Scientist: What are the two sequences?

Colleague: The target, a HEPN domain-containing protein from Sulfolobaceae: MVSNEANDLMIKAQRYMELAKLALEKGFYSEVCFLSSLAAELYIKGVSLAITGGFPTVHDLREILNYIRINRKSESTIIDEFIRENREELRLLSNEYLVSRYNLGYTYVKEDAEDCLNILLKVINFGNKLLQ

The starting 94-residue minibinder: MTLTERIGEKFKEVLERMGRRHGLTLERLVFQPIPKDGIAAVFVAFNGASFTLILEKNGSGNFYLDPILSRAFSRENFTDEEYAELNRIARLIQ

A model of the two together, with the target as the first chain:
């Protein structure tokens, strides 16, 4: 059973994903990556709250996943595998929280935005596996 | 002009003013409400920077500006008057 607070975080994440898709349609590609990073963070924090009773106050997706791993030994192996297999994507998306907001010398193209959304979908799908 | 378009123009007026205080020129602004989900966004592109205002409906049914703008364009980048004005505009969302 998912708590009301955990469910609220995951619903908020899904709303931010909807905004990210609209940003893509409107050509705001850096904002797609920002919103995707935020959505992923909220979703995995919601999953963490649901299955461990807490979450860390960080933005890095790997740190949040590691918190779940430490506090839920039964899922430790699959979480380690997910982090290892997706290390670069998780690093990329985690960094978009800061980098996309500053837009320093980089022009985001549609492919960048689509990559951010694809990584977000991977994170959501993995979170759903942990909730099973 | 639709209500959505009028609200968008009100956001544009405030953001143009805020942008000028920071030496930025507003290039694009898109107001995108999703009322059925209780959320809206203002996508903003200045010359050299972009950001998103996220607006959420609270328990009383009013939209308000989400303080998620920390780090790049945080609450500190708006004067008290600008921030209050943005929240007044958010309350027009239906």
């Amino acid at each position: 059973m998912v708590s009301n607070e955990a469910n609220d975080l995951m619903i908020k994440a899904q709303r931010y994903m909807e905004l990210a898709k609209l940003a893509l349609e409107k050509g705001f590609y850096s904002e797609v990556c920002f919103l995707s990073s935020l959505a992923a963070e909220l979703y995995i924090k919601g999953v963490s709250l649901a299955i461990t009773g807490g979450f860390p106050t960080v933005h890095d997706l790997r740190e949040i996943l590691n918190y779940i791993r430490i506090n839920r030994k039964s899922e430790s192996t699959i979480i380690d595998e997910f982090i290892r297999e997706n290390r670069e994507e998780l690093r990329l998306l985690s960094n978009e929280y800061l980098v996309s907001r500053y837009n320093l010398g980089y022009t985001y193209v549609k492919e960048d935005a689509e990559d951010c959304l694809n990584i977000l979908l991977k994170v959501i799908n993995f979170g759903n596996k942990l909730l099973q | 002009m639709t209500l959505t378009e009028r609200i968008g123009e009100k956001f544009k007026e405030v953001l143009e003013r805020m942008g000028r205080r920071h030496g930025l020129t507003l290039e694009r602004l898109v107001f995108q409400p999703i009322p059925k989900d209780g959320i809206a966004a203002v996508f903003v592109a200045f010359n050299g920077a972009s950001f998103t205002l996220i607006l959420e409906k609270n328990g009383s049914g009013n939209f308000y500006l989400d303080p998620i703008l920390s780090r790049a364009f945080s609450r500190e980048n708006f004067t008290d008057e600008e921030y209050a004005e943005l929240n007044r505009i958010a309350r027009l969302i239906q």

Scientist: Where do they meet?

Colleague: Three binder strands and nearby loops cover a mostly helical site, where the target's Tyr16, Leu19, Leu22 and Phe28 offer nonpolar surface alongside its charged Lys12, Arg15 and Glu31. Every structure and effect on binding here is computed, not measured.

Scientist: What comes of changing the binder's arginine 28 to valine and alanine 40 to valine?

Colleague: That mutant is expected to be a far weaker binder. Arg28, on the first strand, hydrogen-bonds to the target's Lys26 backbone and rests against its Phe28. Valine cannot make that bond, but there is no reliable pose, and the second-strand mutation may contribute.

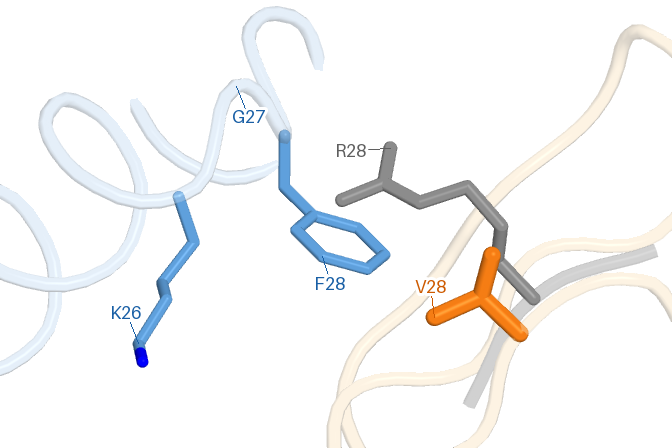
Arginine 28 to valine near target Lys26, Gly27 and Phe28, with the old side chain gray, the new orange and the target blue. Each close-up shows one of several predicted models, with close polar atoms joined by dashes; the text follows the consensus of the predictions, so the two can differ.

Scientist: Phenylalanine 51 to leucine, with asparagine 77 to aspartate?

Colleague: The calculation favors it, making it the current lead. Position 51, on the third strand, only grazes target Glu31 either way. Loop residue 77 gains a salt bridge to target Arg101, and binder Arg71 adds contacts with target Ser30, Phe34 and Glu96. The charge pairing plausibly helps, though neither mutation is isolated.

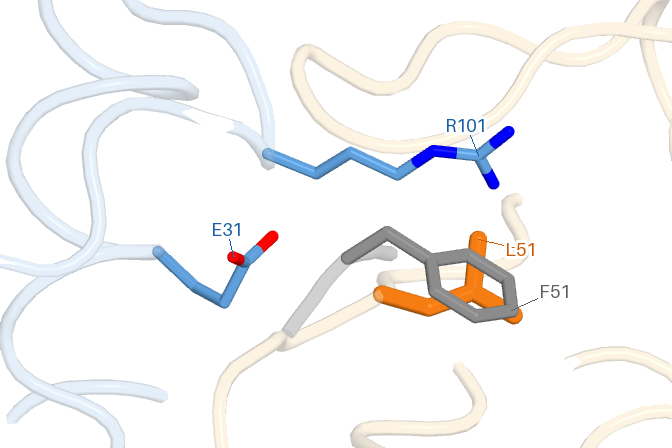
Phenylalanine 51 to leucine, with target Glu31 and Arg101.

Scientist: Glycine 59 to serine?

Colleague: This is expected to be a stronger binder and is carried forward. Neither loop residue holds a target contact, and binder Arg71 loses its bond to the target's Glu96 backbone, so the contacts don't explain the gain.

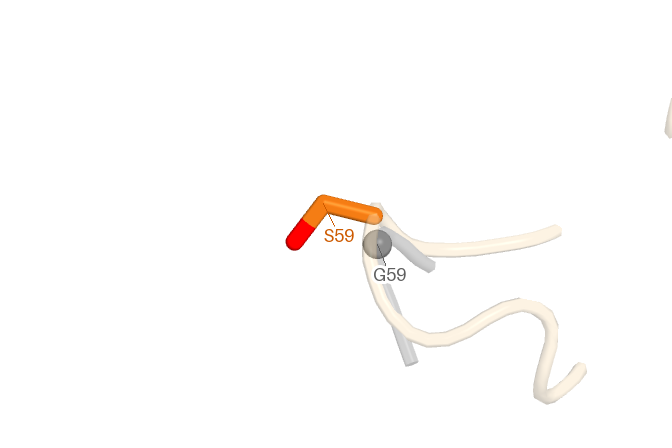
Glycine 59 to serine, with no target residue near enough to draw.

Scientist: Arginine 28 to histidine, plus valine 44 to leucine?

Colleague: It is strongly disfavored against the current lead. Histidine still touches target Phe28 but loses the Lys26 backbone bond. Position 44, on the second strand, hardly meets the target before or after.

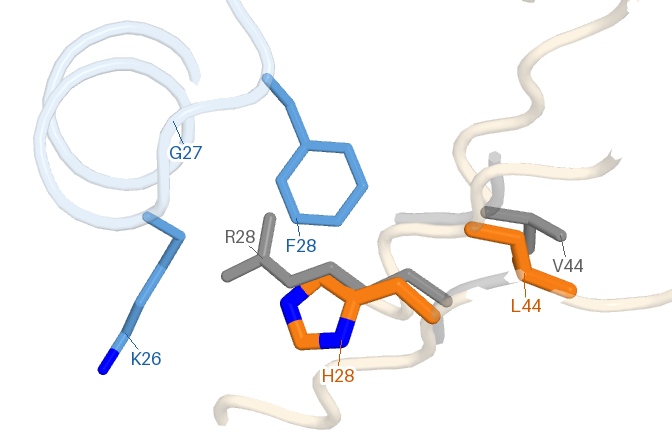
Arginine 28 to histidine and valine 44 to leucine, near target Lys26 and Phe28.

Scientist: How about isoleucine 39 to glutamine and glutamate 56 to glutamine?

Colleague: A weaker binder is expected. On the second strand, Gln39 keeps target Leu19 but loses Arg15, while binder Ala41 loses Leu19. On the third, residue 56 gives up a marginal contact with target Lys12. A polar residue may suit position 39 poorly, though either mutation could be responsible.

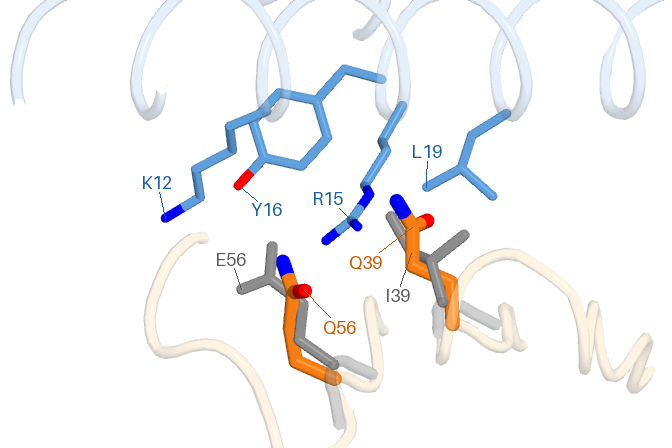
Isoleucine 39 and glutamate 56 to glutamine, with target Lys12, Arg15, Tyr16 and Leu19.

Scientist: Glutamine 32 to serine and isoleucine 39 to valine?

Colleague: The prediction is essentially unchanged, so the current lead stays. First-strand Ser32 still meets target Leu22, and Val39 retains target Arg15 and Leu19. These smaller side chains apparently suffice.

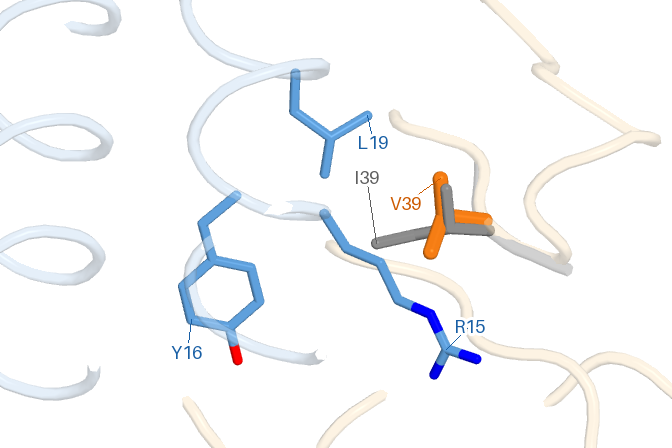
Isoleucine 39 to valine, with target Arg15, Tyr16 and Leu19.

Scientist: Isoleucine 34 to arginine, with threonine 52 to tyrosine?

Colleague: The calculation heavily disfavors it and gives no dependable pose. In the current lead, these strand residues lie against target Leu22 and hydrogen-bond to target Glu31, respectively. A charge beside leucine or a bulky ring replacing threonine could each spoil the fit.

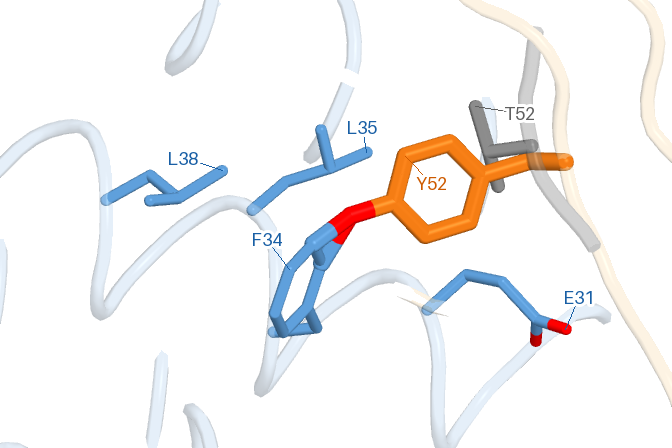
Threonine 52 to tyrosine, with target Glu31, Phe34, Leu35 and Leu38.

Scientist: Phenylalanine 43 to serine?

Colleague: That is expected to be a much weaker binder, with uncertain placement. From the second strand, Phe43 covers target Leu22, Ala23 and Phe28. Small, polar serine presumably leaves this hydrophobic patch unfilled.

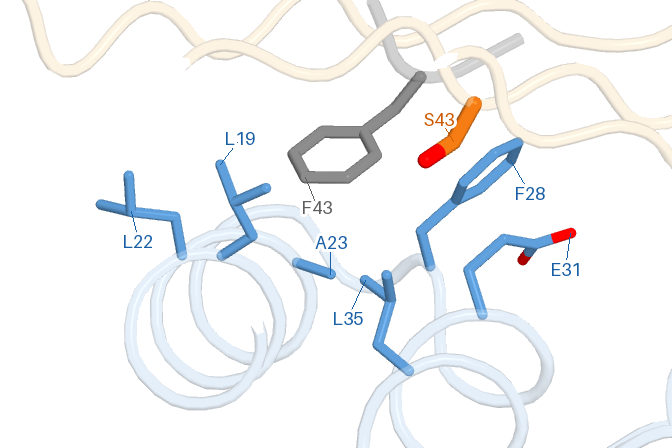
Phenylalanine 43 to serine, near target Leu22, Ala23 and Phe28.

Scientist: Serine 59 to aspartate?

Colleague: It comes out about level, and serine stays. Neither residue steadily engages the target, which may be why this loop tolerates the charge.

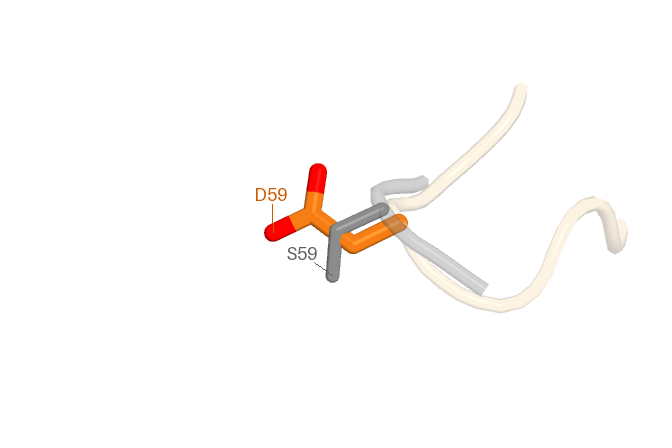
Serine 59 to aspartate, with no target residue within drawing range.

Scientist: Leucine 51 to tyrosine?

Colleague: This mutant is strongly disfavored. Both residues merely brush target Glu31. Binder Ser50 loses its hydrogen bond to target Ser30, while binder Ile39 gains target Tyr16. Tyrosine may disturb the strand, but the contacts hardly explain so large a drop.

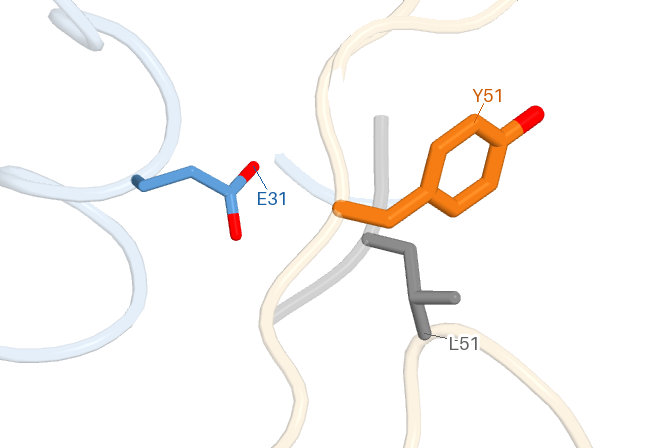
Leucine 51 to tyrosine, beside target Glu31.

Scientist: And arginine 28 to histidine alone?

Colleague: It is expected to be a weaker binder. Contact with target Phe28 survives, but the Lys26 backbone bond goes, probably because histidine lacks the reach. The earlier pairing fares worse still, suggesting that Leu44 carries its own cost there.

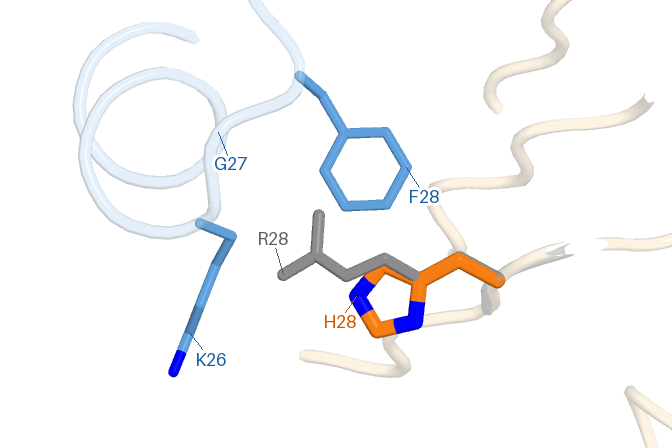
Arginine 28 to histidine, with target Lys26, Gly27 and Phe28.

Scientist: Arginine 28 to tyrosine and glutamine 32 to isoleucine?

Colleague: The pair is disfavored by a wide margin, without a trustworthy pose. Losing arginine's backbone bond would fit the other position 28 mutants, although replacing Gln32 beside target Leu22 may also matter.

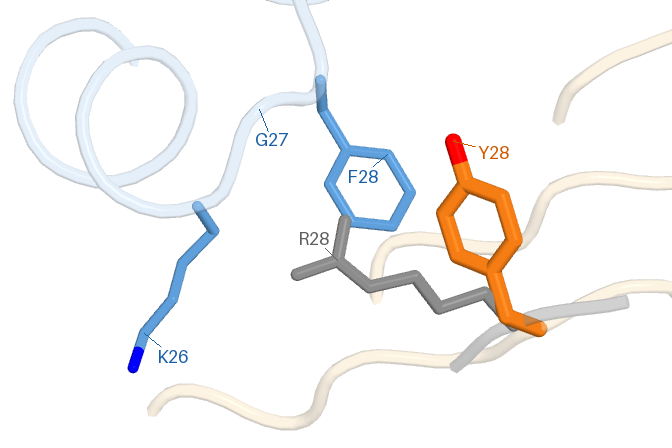
Arginine 28 to tyrosine, near target Lys26, Gly27 and Phe28.

Scientist: What about the binder's lysine 12 to glutamate and aspartate 66 to asparagine?

Colleague: This is expected to be a stronger binder and becomes the current lead. Binder position 12, in the first helix, has no lasting target contact either way. Loop residue 66 gives up its salt bridge to target Lys12 but keeps its hydrogen bond to Tyr16. Binder Ala45, Glu56 and Ile68 gain contacts with target Phe28, Tyr16 and Leu38, respectively. Better overall seating may outweigh the lost bridge, though neither mutation can be credited alone.

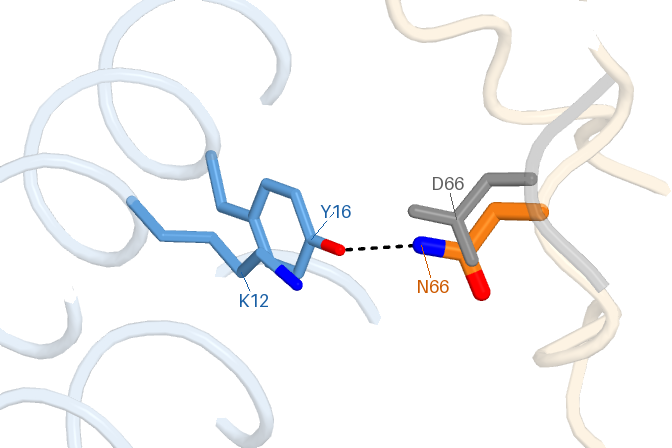
Aspartate 66 to asparagine, with target Lys12 and Tyr16.

Scientist: Lysine 36 to threonine and leucine 69 to isoleucine?

Colleague: The calculation sees little difference, and neither is kept. Both sit in loops, where position 36 still has no steady partner and position 69 still just skims target Phe34.

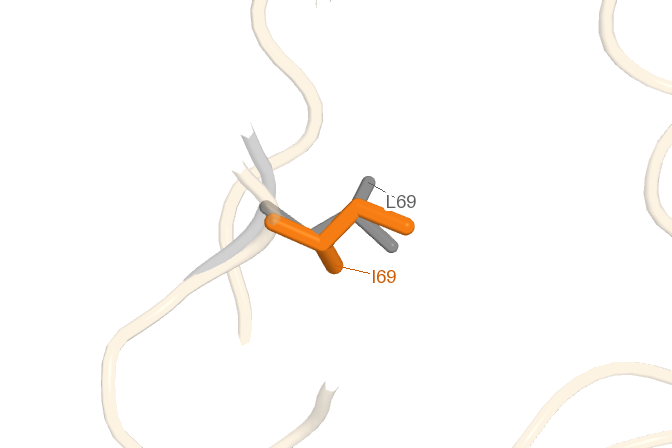
Leucine 69 to isoleucine, with no target residue close enough to show.

Scientist: Phenylalanine 43 to histidine?

Colleague: A far weaker binder is expected, and its pose is unresolved. Histidine keeps a ring but is smaller and more polar. Together with the serine mutant, this suggests that target Leu22, Ala23 and Phe28 need a large hydrophobic partner.

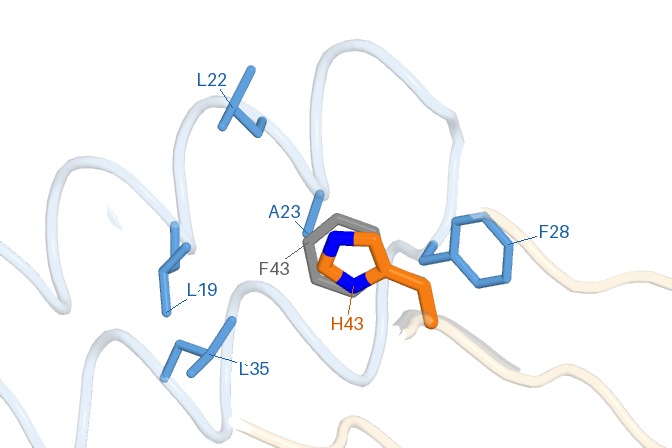
Phenylalanine 43 to histidine, laid onto the earlier design's pose near target Leu22, Ala23 and Phe28.

Scientist: Aspartate 37 to histidine, with asparagine 66 to aspartate?

Colleague: The calculation disfavors it. Loop residue 37 keeps its backbone hydrogen bond to target Arg15. Asp66 regains the bridge to target Lys12, but binder residues 66 and 56 lose their bonds to target Tyr16, and Ala45 loses target Phe28. The bridge seems insufficient compensation, though His37 may share the blame.

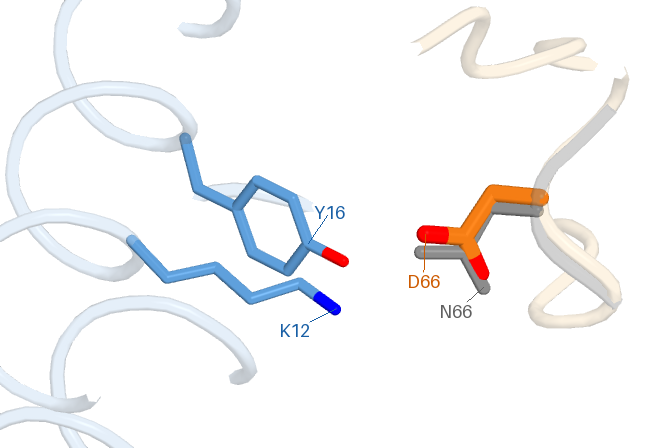
Asparagine 66 to aspartate, with target Lys12 and Tyr16.

Scientist: Serine 70 to leucine and arginine 71 to threonine?

Colleague: This loop mutant is expected to be a much weaker binder. Ser70 hydrogen-bonds to target Glu31, while Arg71 bridges to target Glu96, bonds to Ser30 and Tyr108, and lies against Phe34 and Val99. Of those, only the Phe34 contact remains, and binder Thr52 loses its Glu31 bonds too. New contacts, including Thr71's backbone bond to target Arg101, apparently cannot replace that network.

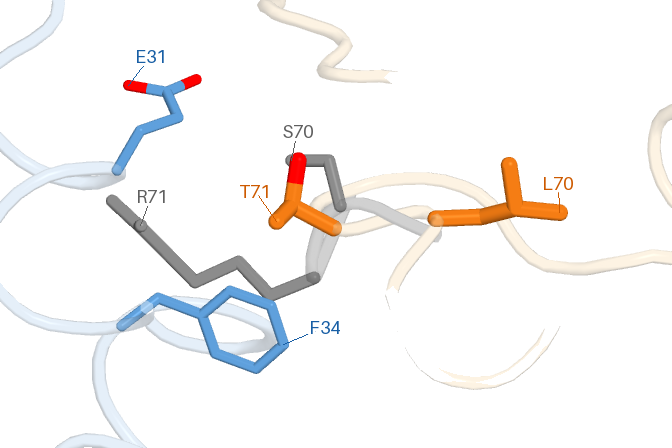
Serine 70 to leucine and arginine 71 to threonine near target Glu31 and Phe34, with the old binder laid onto the new pose.

Scientist: Isoleucine 54 to phenylalanine and asparagine 66 to glutamate?

Colleague: It is disfavored. On the third strand, Phe54 keeps target Tyr16 and trades Leu35 for Arg15 and Leu19, while Glu66 loses the Tyr16 bond. Despite gains elsewhere, binder Ile34, Ile39 and Ala41 lose contacts with target leucines, perhaps because the larger ring shifts the sheet. The two mutations' effects cannot be separated.

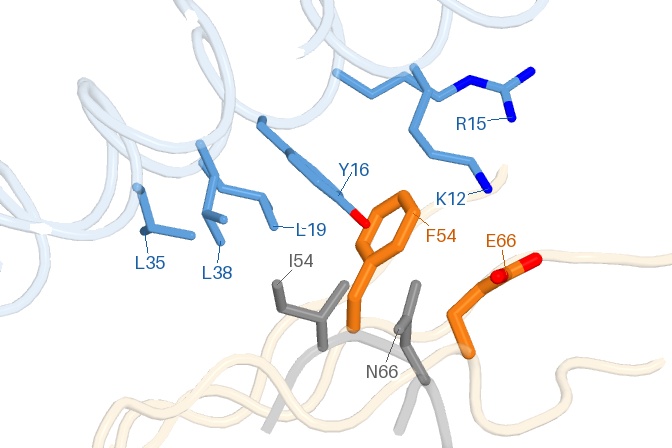
Isoleucine 54 to phenylalanine and asparagine 66 to glutamate, near target Lys12, Arg15, Tyr16, Leu19 and Leu35.

Scientist: Which design comes out best overall?

Colleague: The one carrying Glu12, Leu51, Ser59, Asn66 and Asp77. It has a confidently modelled interface and is expected to be a far stronger binder than the start: MTLTERIGEKFEEVLERMGRRHGLTLERLVFQPIPKDGIAAVFVAFNGASLTLILEKNSSGNFYLNPILSRAFSREDFTDEEYAELNRIARLIQ

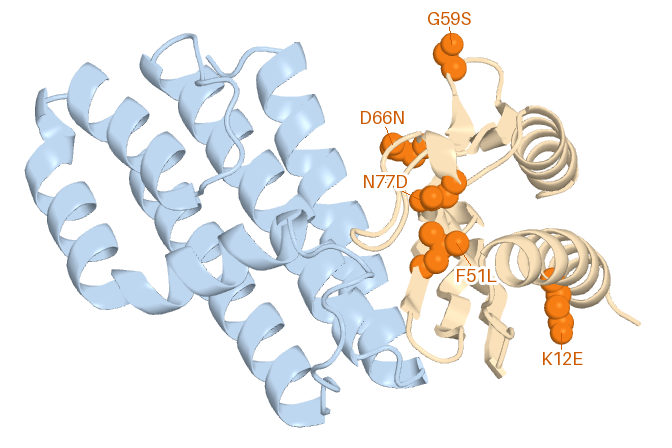
The final complex, with the target pale blue, the binder pale orange and side chains that differ from the start as orange spheres.

Scientist: So what does this target want from a binder?

Colleague: The predictions favor a hydrophobic center, with binder Phe43 over target Leu22, Ala23 and Phe28, supported by aliphatic residues at 34, 39 and 54. Around it, they favor long arginines at 28 and 71, and small hydroxyl side chains at 50, 52 and 70 for target Glu31. On evidence from paired mutations, they also prefer neutral Asn66 facing target Tyr16 and acidic Asp77 facing target Arg101. They argue against polar replacements at 43, tyrosine at 51, and giving up either arginine's hydrogen bonds.